Q: The target is a HipA domain protein from Bacillota: MGAWEKVTHDLARLCGLDVPESMLIDFSKYGSTFLVRRFDRNGNSRVHFASAMTMLGKTDGASAADGSSYLELVSFLKSNGADPKRDLKELWRRIVFNMAVSNTDDHMRNHGFILKGDGWHLSPLYDVNPVPEGDELSLCVNEDDATISLDLALEIAPYCDIKAKDAVCMAKEILKTVRENWNRLATACGLSRSAQEYMRPAFSLTYEYEDS

The starting minibinder is: MSDFLSEERVLDILDKVLDVISKHGGDVKDYEIDDDVSLSLDGDKLSVYAGDWILILYRSEWELRR

Co-folded model of the target and the binder:
Amino acid sequence: MGAWEKVTHDLARLCGLDVPESMLIDFSKYGSTFLVRRFDRNGNSRVHFASAMTMLGKTDGASAADGSSYLELVSFLKSNGADPKRDLKELWRRIVFNMAVSNTDDHMRNHGFILKGDGWHLSPLYDVNPVPEGDELSLCVNEDDATISLDLALEIAPYCDIKAKDAVCMAKEILKTVRENWNRLATACGLSRSAQEYMRPAFSLTYEYEDS
Amino acid sequence: MSDFLSEERVLDILDKVLDVISKHGGDVKDYEIDDDVSLSLDGDKLSVYAGDWILILYRSEWELRR
Repeated sequence: MGAWEKVTHDLARLCGLDVPESMLIDFSKYGSTFLVRRFDRNGNSRVHFASAMTMLGKTDGASAADGSSYLELVSFLKSNGADPKRDLKELWRRIVFNMAVSNTDDHMRNHGFILKGDGWHLSPLYDVNPVPEGDELSLCVNEDDATISLDLALEIAPYCDIKAKDAVCMAKEILKTVRENWNRLATACGLSRSAQEYMRPAFSLTYEYEDS
Repeated sequence: MSDFLSEERVLDILDKVLDVISKHGGDVKDYEIDDDVSLSLDGDKLSVYAGDWILILYRSEWELRR
């Protein structure tokens, strides 16, 4: 689990997503330990962080089953964000990335906001993992559909102020980057061939989207 | 790691954290060990907040090692 979290974190970095510095260290007594730099600190100062669960008044169990959606994050950033142009693009790219790695355990608590001098910003990405048997996200992408589907991500791109042609281009680049790098990153993190074969279904979307 | 946490300090922190978990017997939320170290255990996932870093471990993995 720690090794796959590092792989997924590094994939997100390669995709140009906003991710903190991280390391993977194997302590023989404790196993693989994933270390990630906190983003609620700036030197000796604390940066104010609030999860989307807190800011949207959700419970920990909030999911697609009750209609919880990424569009609620979009609305928060439009209404309260200091830099919605940057943050909406980042959020949309994270949705595509979650589909590309089947991060189906992505809940409201896994999104957050940091308060800077000019207001609220989308936090760096955290708590991402592939799930080999996941075929739906935990949050709806549109108003009522949580399916892992590139068409669904493209459908909501206008809500994030992303033009259709740019959305297709960005989605292609994310899917290609994940497809081309997940095996080598898994090997670099010490994951066996059998472990990689077990996780392969998590990356299914990236194999479906190839040049014709 | 050399910037703010040594390997020796990390191991010391983890030993204390696991001792707390063994005595608590369940999920633990925001348990403070000392001024600059706290932990949360939620199911299998242990998160240890130490200085500028979060250390993430999985109970199923470290229990296999022990």

A: All structures and binding effects discussed here come from computation rather than measurement.

Q: The first candidate is E7H. The binder's Glu7, in its first helix, lies against the target's Phe27. What happens?

A: Predicted affinity is about unchanged. Histidine rests on the same ring, so this contact probably needs no negative charge.

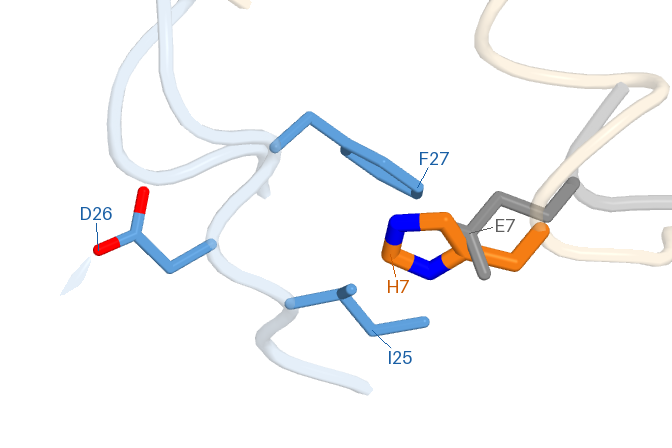
E7H near the target's Ile25, Asp26 and Phe27, with the old side chain gray, the new one orange and target residues blue. Throughout, dashed lines are the polar contacts of just the one model drawn; the discussion ignores those that don't recur across predictions.

Q: What about L55I? Leu55, in the binder's fourth strand, contacts the target's Thr33 and Leu35.

A: Predicted affinity rises, and this becomes the parent. Isoleucine keeps only the Leu35 contact, while the binder's Glu7 shifts from the target's Phe27 to Ile25. The contacts don't explain the gain, though side chains branched near the backbone generally suit strands.

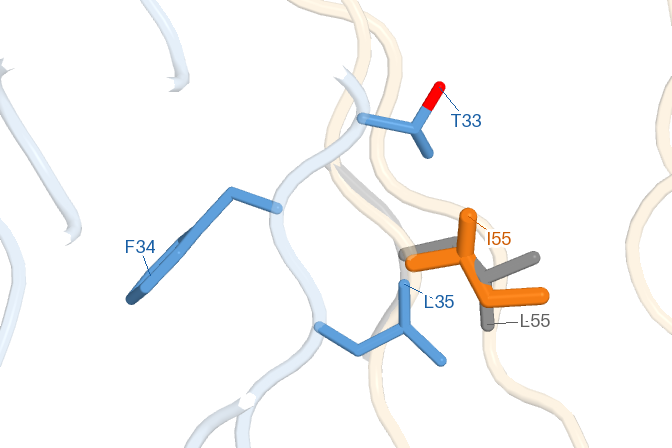
L55I with the target's Thr33, Phe34 and Leu35.

Q: Its neighbor Ile56 packs against the target's Phe34 and pairs with its backbone. How does I56A fare?

A: It is predicted to be damaging. Alanine retains both interactions, but its lone methyl group presumably covers less of the aromatic ring.

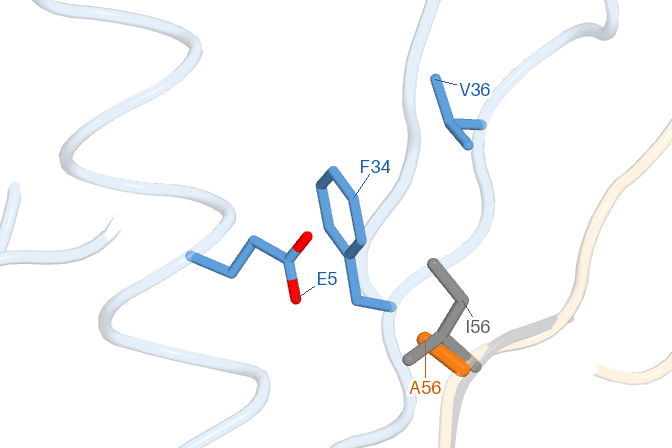
I56A with the target's Glu5, Phe34 and Val36.

Q: In the first helix, Leu11 touches the target's Phe27 and Tyr30. What does L11M do?

A: The mutation is predicted to be neutral. Methionine contacts only Phe27, while the binder's Asp15 gains a backbone hydrogen bond with Tyr30, which may compensate.

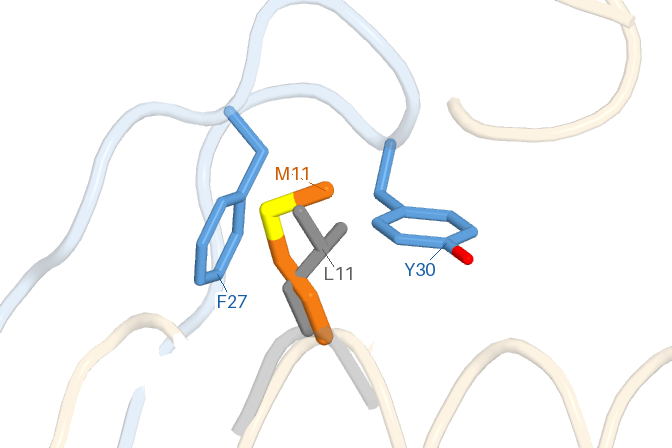
L11M beside the target's Phe27 and Tyr30.

Q: Leu14 sits against those same two target rings. And L14Y?

A: Predicted affinity falls sharply. Tyrosine touches only Tyr30, the binder's Leu18 loses that ring, and its Asp15 loses a salt bridge to the target's Lys29. The bulkier side chain probably disturbs how the helix sits.

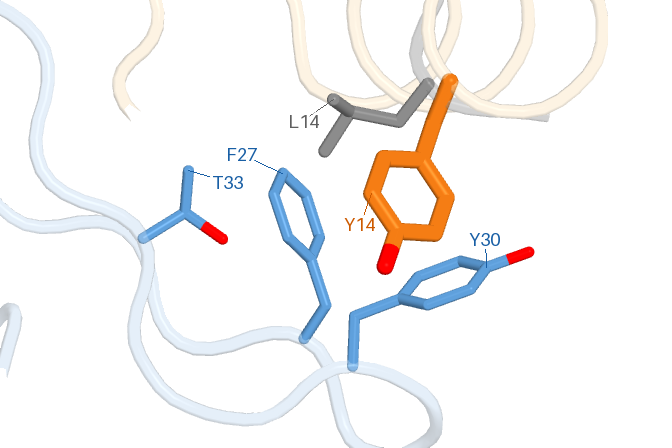
L14Y with the target's Phe27, Tyr30 and Thr33.

Q: L11E puts a charge where leucine meets the target's Phe27 and Tyr30. What follows?

A: It is predicted to be tolerated, with little change. Like methionine, glutamate keeps Phe27, and the binder's Asp15 bonds to Tyr30 through the backbone. The position may be exposed enough for the charge to stay in water.

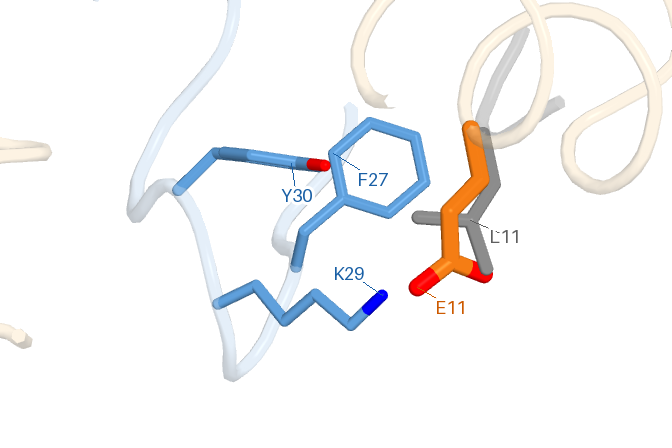
L11E near the target's Phe27, Lys29 and Tyr30.

Q: And L11F, placing a ring against those two target aromatics?

A: Predicted affinity is lower. Phenylalanine touches both, plus the target's Lys29, but the binder's Leu14 loses Phe27 and its Ile55 loses Leu35. A rigid ring may displace neighboring packing more than flexible side chains do.

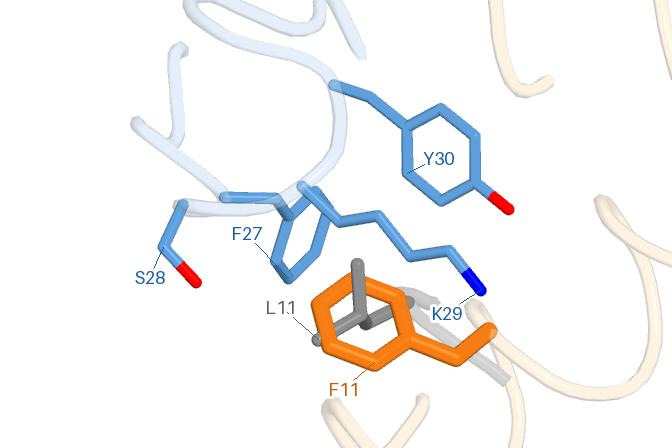
L11F along the target's Phe27, Ser28, Lys29 and Tyr30.

Q: In the fourth strand, Ile54 pairs with the backbone of the target's Val36 and packs against Val36 and Arg38. What about I54Q?

A: Predicted affinity holds steady. Glutamine gives up Arg38 but keeps both interactions with Val36, suggesting that backbone pairing matters more here than a hydrophobic side chain.

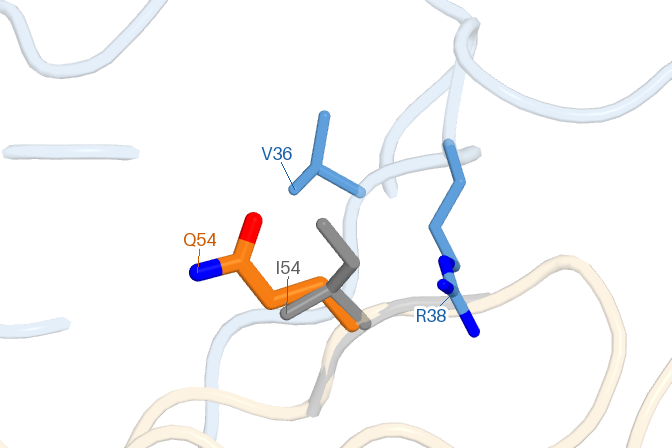
I54Q with the target's Val36 and Arg38.

Q: Leu5, in the binder's opening loop, only grazes the target's Leu35. Does L5Y change anything?

A: It is predicted to be neutral. Tyrosine reaches the target's Met23, and the binder's Arg65 gains polar contacts with target residues 26 to 28. These may be too exposed to add much.

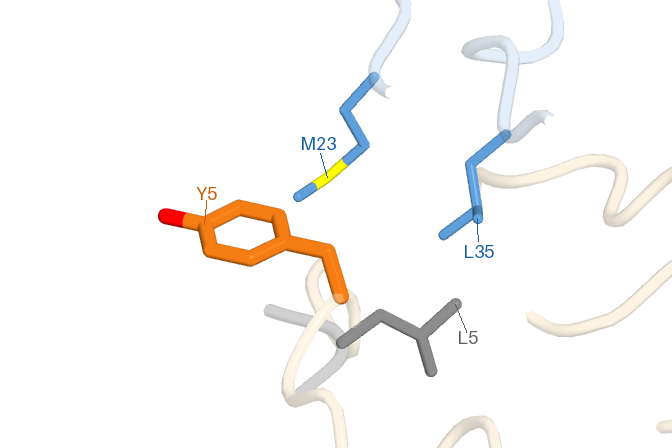
L5Y near the target's Met23 and Leu35.

Q: Trp53, in the fourth strand, spans the target's Glu21, Met23, Leu35, Val36 and Arg37. How does W53Y do?

A: Predicted affinity hardly moves. The smaller ring keeps Leu35 and Arg37, while the binder's Phe4 settles against the target's Glu21 and Ser22, perhaps making up the difference.

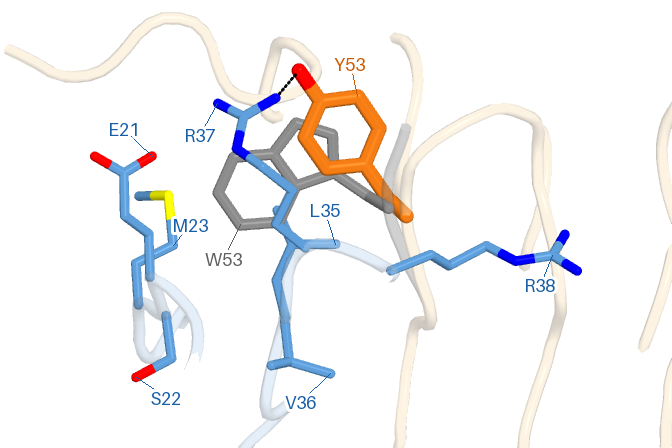
W53Y between target residues 21 to 23 and 35 to 38.

Q: Glu61, in the binder's second helix, hydrogen-bonds to the backbone of the target's Met1. What about E61S?

A: The mutation is predicted to be tolerated, with no clear gain. Serine loses that bond and merely brushes the target's Tyr30, so the bond probably contributes little on balance.

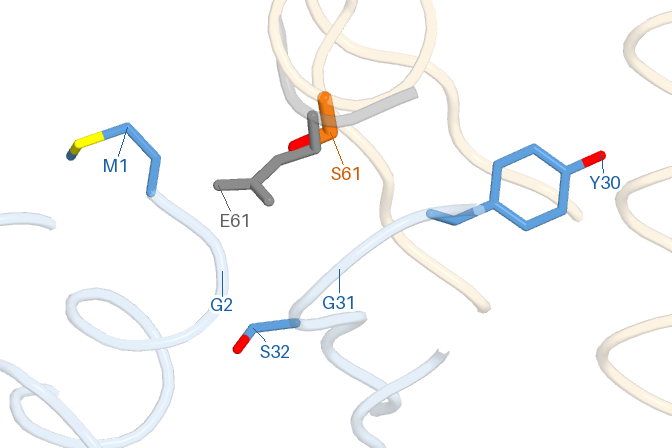
E61S with the target's Met1, Gly2, Tyr30, Gly31 and Ser32.

Q: Take E7L, L11V, Y49H and Y58D together. In the parent, Glu7 touches the target's Ile25, and Leu11 its Phe27 and Tyr30. On the binder's strands, Tyr49 lies against the target's Arg38, while Tyr58 contacts its Met1 and hydrogen-bonds to its Glu5.

A: The combination is predicted to be deleterious. Leu7 adds Phe27, but Val11 loses Tyr30, His49 scarcely reaches Arg38, and Asp58 only skims Met1. Aspartate also loses the bond to Glu5 and might repel that acid, though no single mutation can be blamed.

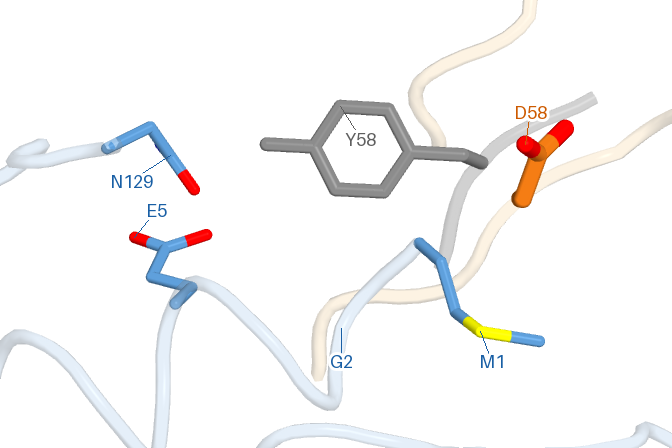
Y58D with the target's Met1, Gly2, Glu5 and Asn129.

Q: Val10, in the first helix, rests on the target's Phe27. What does V10Y bring?

A: Predicted affinity is much lower. Tyrosine reaches the target's Ile25, Phe27, Tyr30 and Thr33, hydrogen-bonding to the last, but the binder's Leu11 and Leu14 both lose Phe27. The large ring probably wedges apart surfaces that already fit.

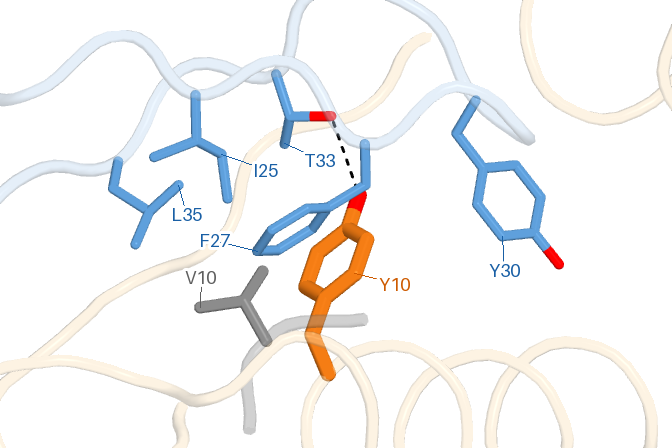
V10Y among the target's Ile25, Phe27, Tyr30, Thr33 and Leu35.

Q: What about E61Q, replacing the glutamate that bonds to the backbone of the target's Met1?

A: It is predicted to be beneficial and joins L55I in the parent. Glutamine hydrogen-bonds instead to the target's Thr33 and to the backbone of its Tyr30 and Ser32. Since serine brings no gain, removing the charge seems insufficient; the likely advantage is an amide that reaches this site and can both donate and accept hydrogen bonds.

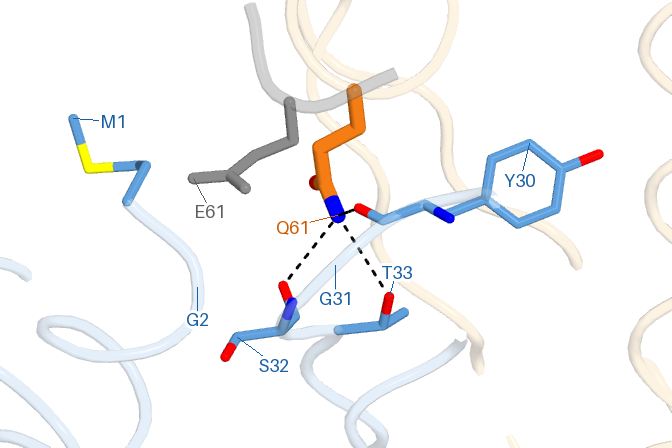
E61Q with the target's Met1, Gly2 and residues 30 to 33.

Q: Consider M1S, L5M, D52N and I54T. The binder's Met1 has no lasting target contact, and its Leu5 now touches the target's Met23. Asp52, in a loop, forms a salt bridge with the target's Arg37 and pairs with the Arg38 backbone. Ile54 pairs with Val36 and packs against Val36 and Arg38.

A: Predicted affinity rises, and all four are carried forward. Ser1 stays free, and Met5 contacts the target's Leu35. Asn52 and Thr54 keep their backbone pairing but lose those side-chain contacts, and the binder's Gln61 loses its bond to Thr33. The contacts offer no clear explanation, and the gain belongs to the set.

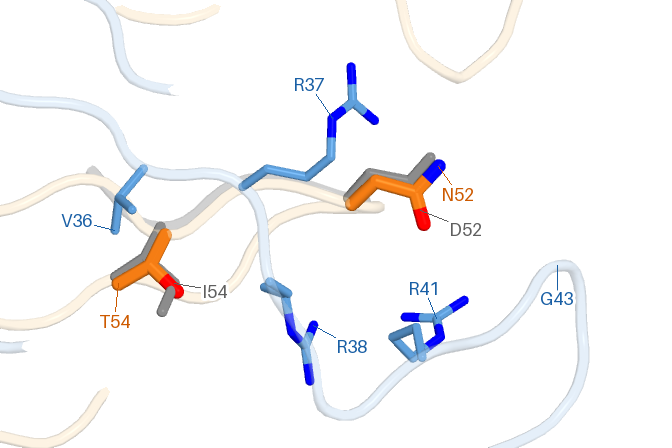
I54T and D52N with the target's Val36, Arg37, Arg38, Arg41 and Gly43.

Q: Which design is best overall?

A: This last candidate, combining M1S, L5M, D52N, I54T, L55I and E61Q, with predicted affinity far higher than at the start: SSDFMSEERVLDILDKVLDVISKHGGDVKDYEIDDDVSLSLDGDKLSVYAGNWTIILYRSQWELRR

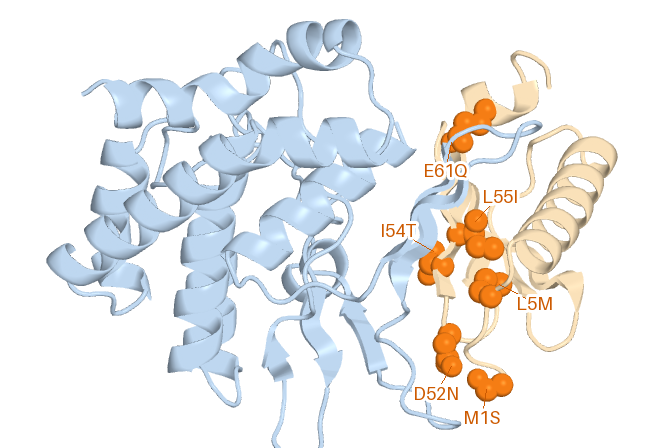
The final complex, with the target pale blue, the binder pale orange and side chains that differ from the start as orange spheres.

Q: What does this target want from a binder?

A: The predictions favor backbone pairing of binder positions 52, 54 and 56 with the target's Arg38, Val36 and Phe34. Position 54 accepts polar side chains, whereas 55 and 56 do best with isoleucine among the residues tried. At 53, tryptophan or tyrosine serves.

They also favor compact aliphatic residues at binder positions 10 and 14, against the target's Phe27 and Tyr30. Position 11 accepts leucine, methionine or glutamate, and position 61 prefers glutamine, which bonds to the target's backbone. The binder's Tyr49 and Tyr58 persist in the best design, as do salt bridges from its Asp15 and Lys45 to the target's Lys29 and Asp127, although none is tested alone.

The changes to avoid, by these predictions, are shrinking position 56 to alanine and placing aromatic rings at 10, 11 or 14, even where a ring touches more of the target.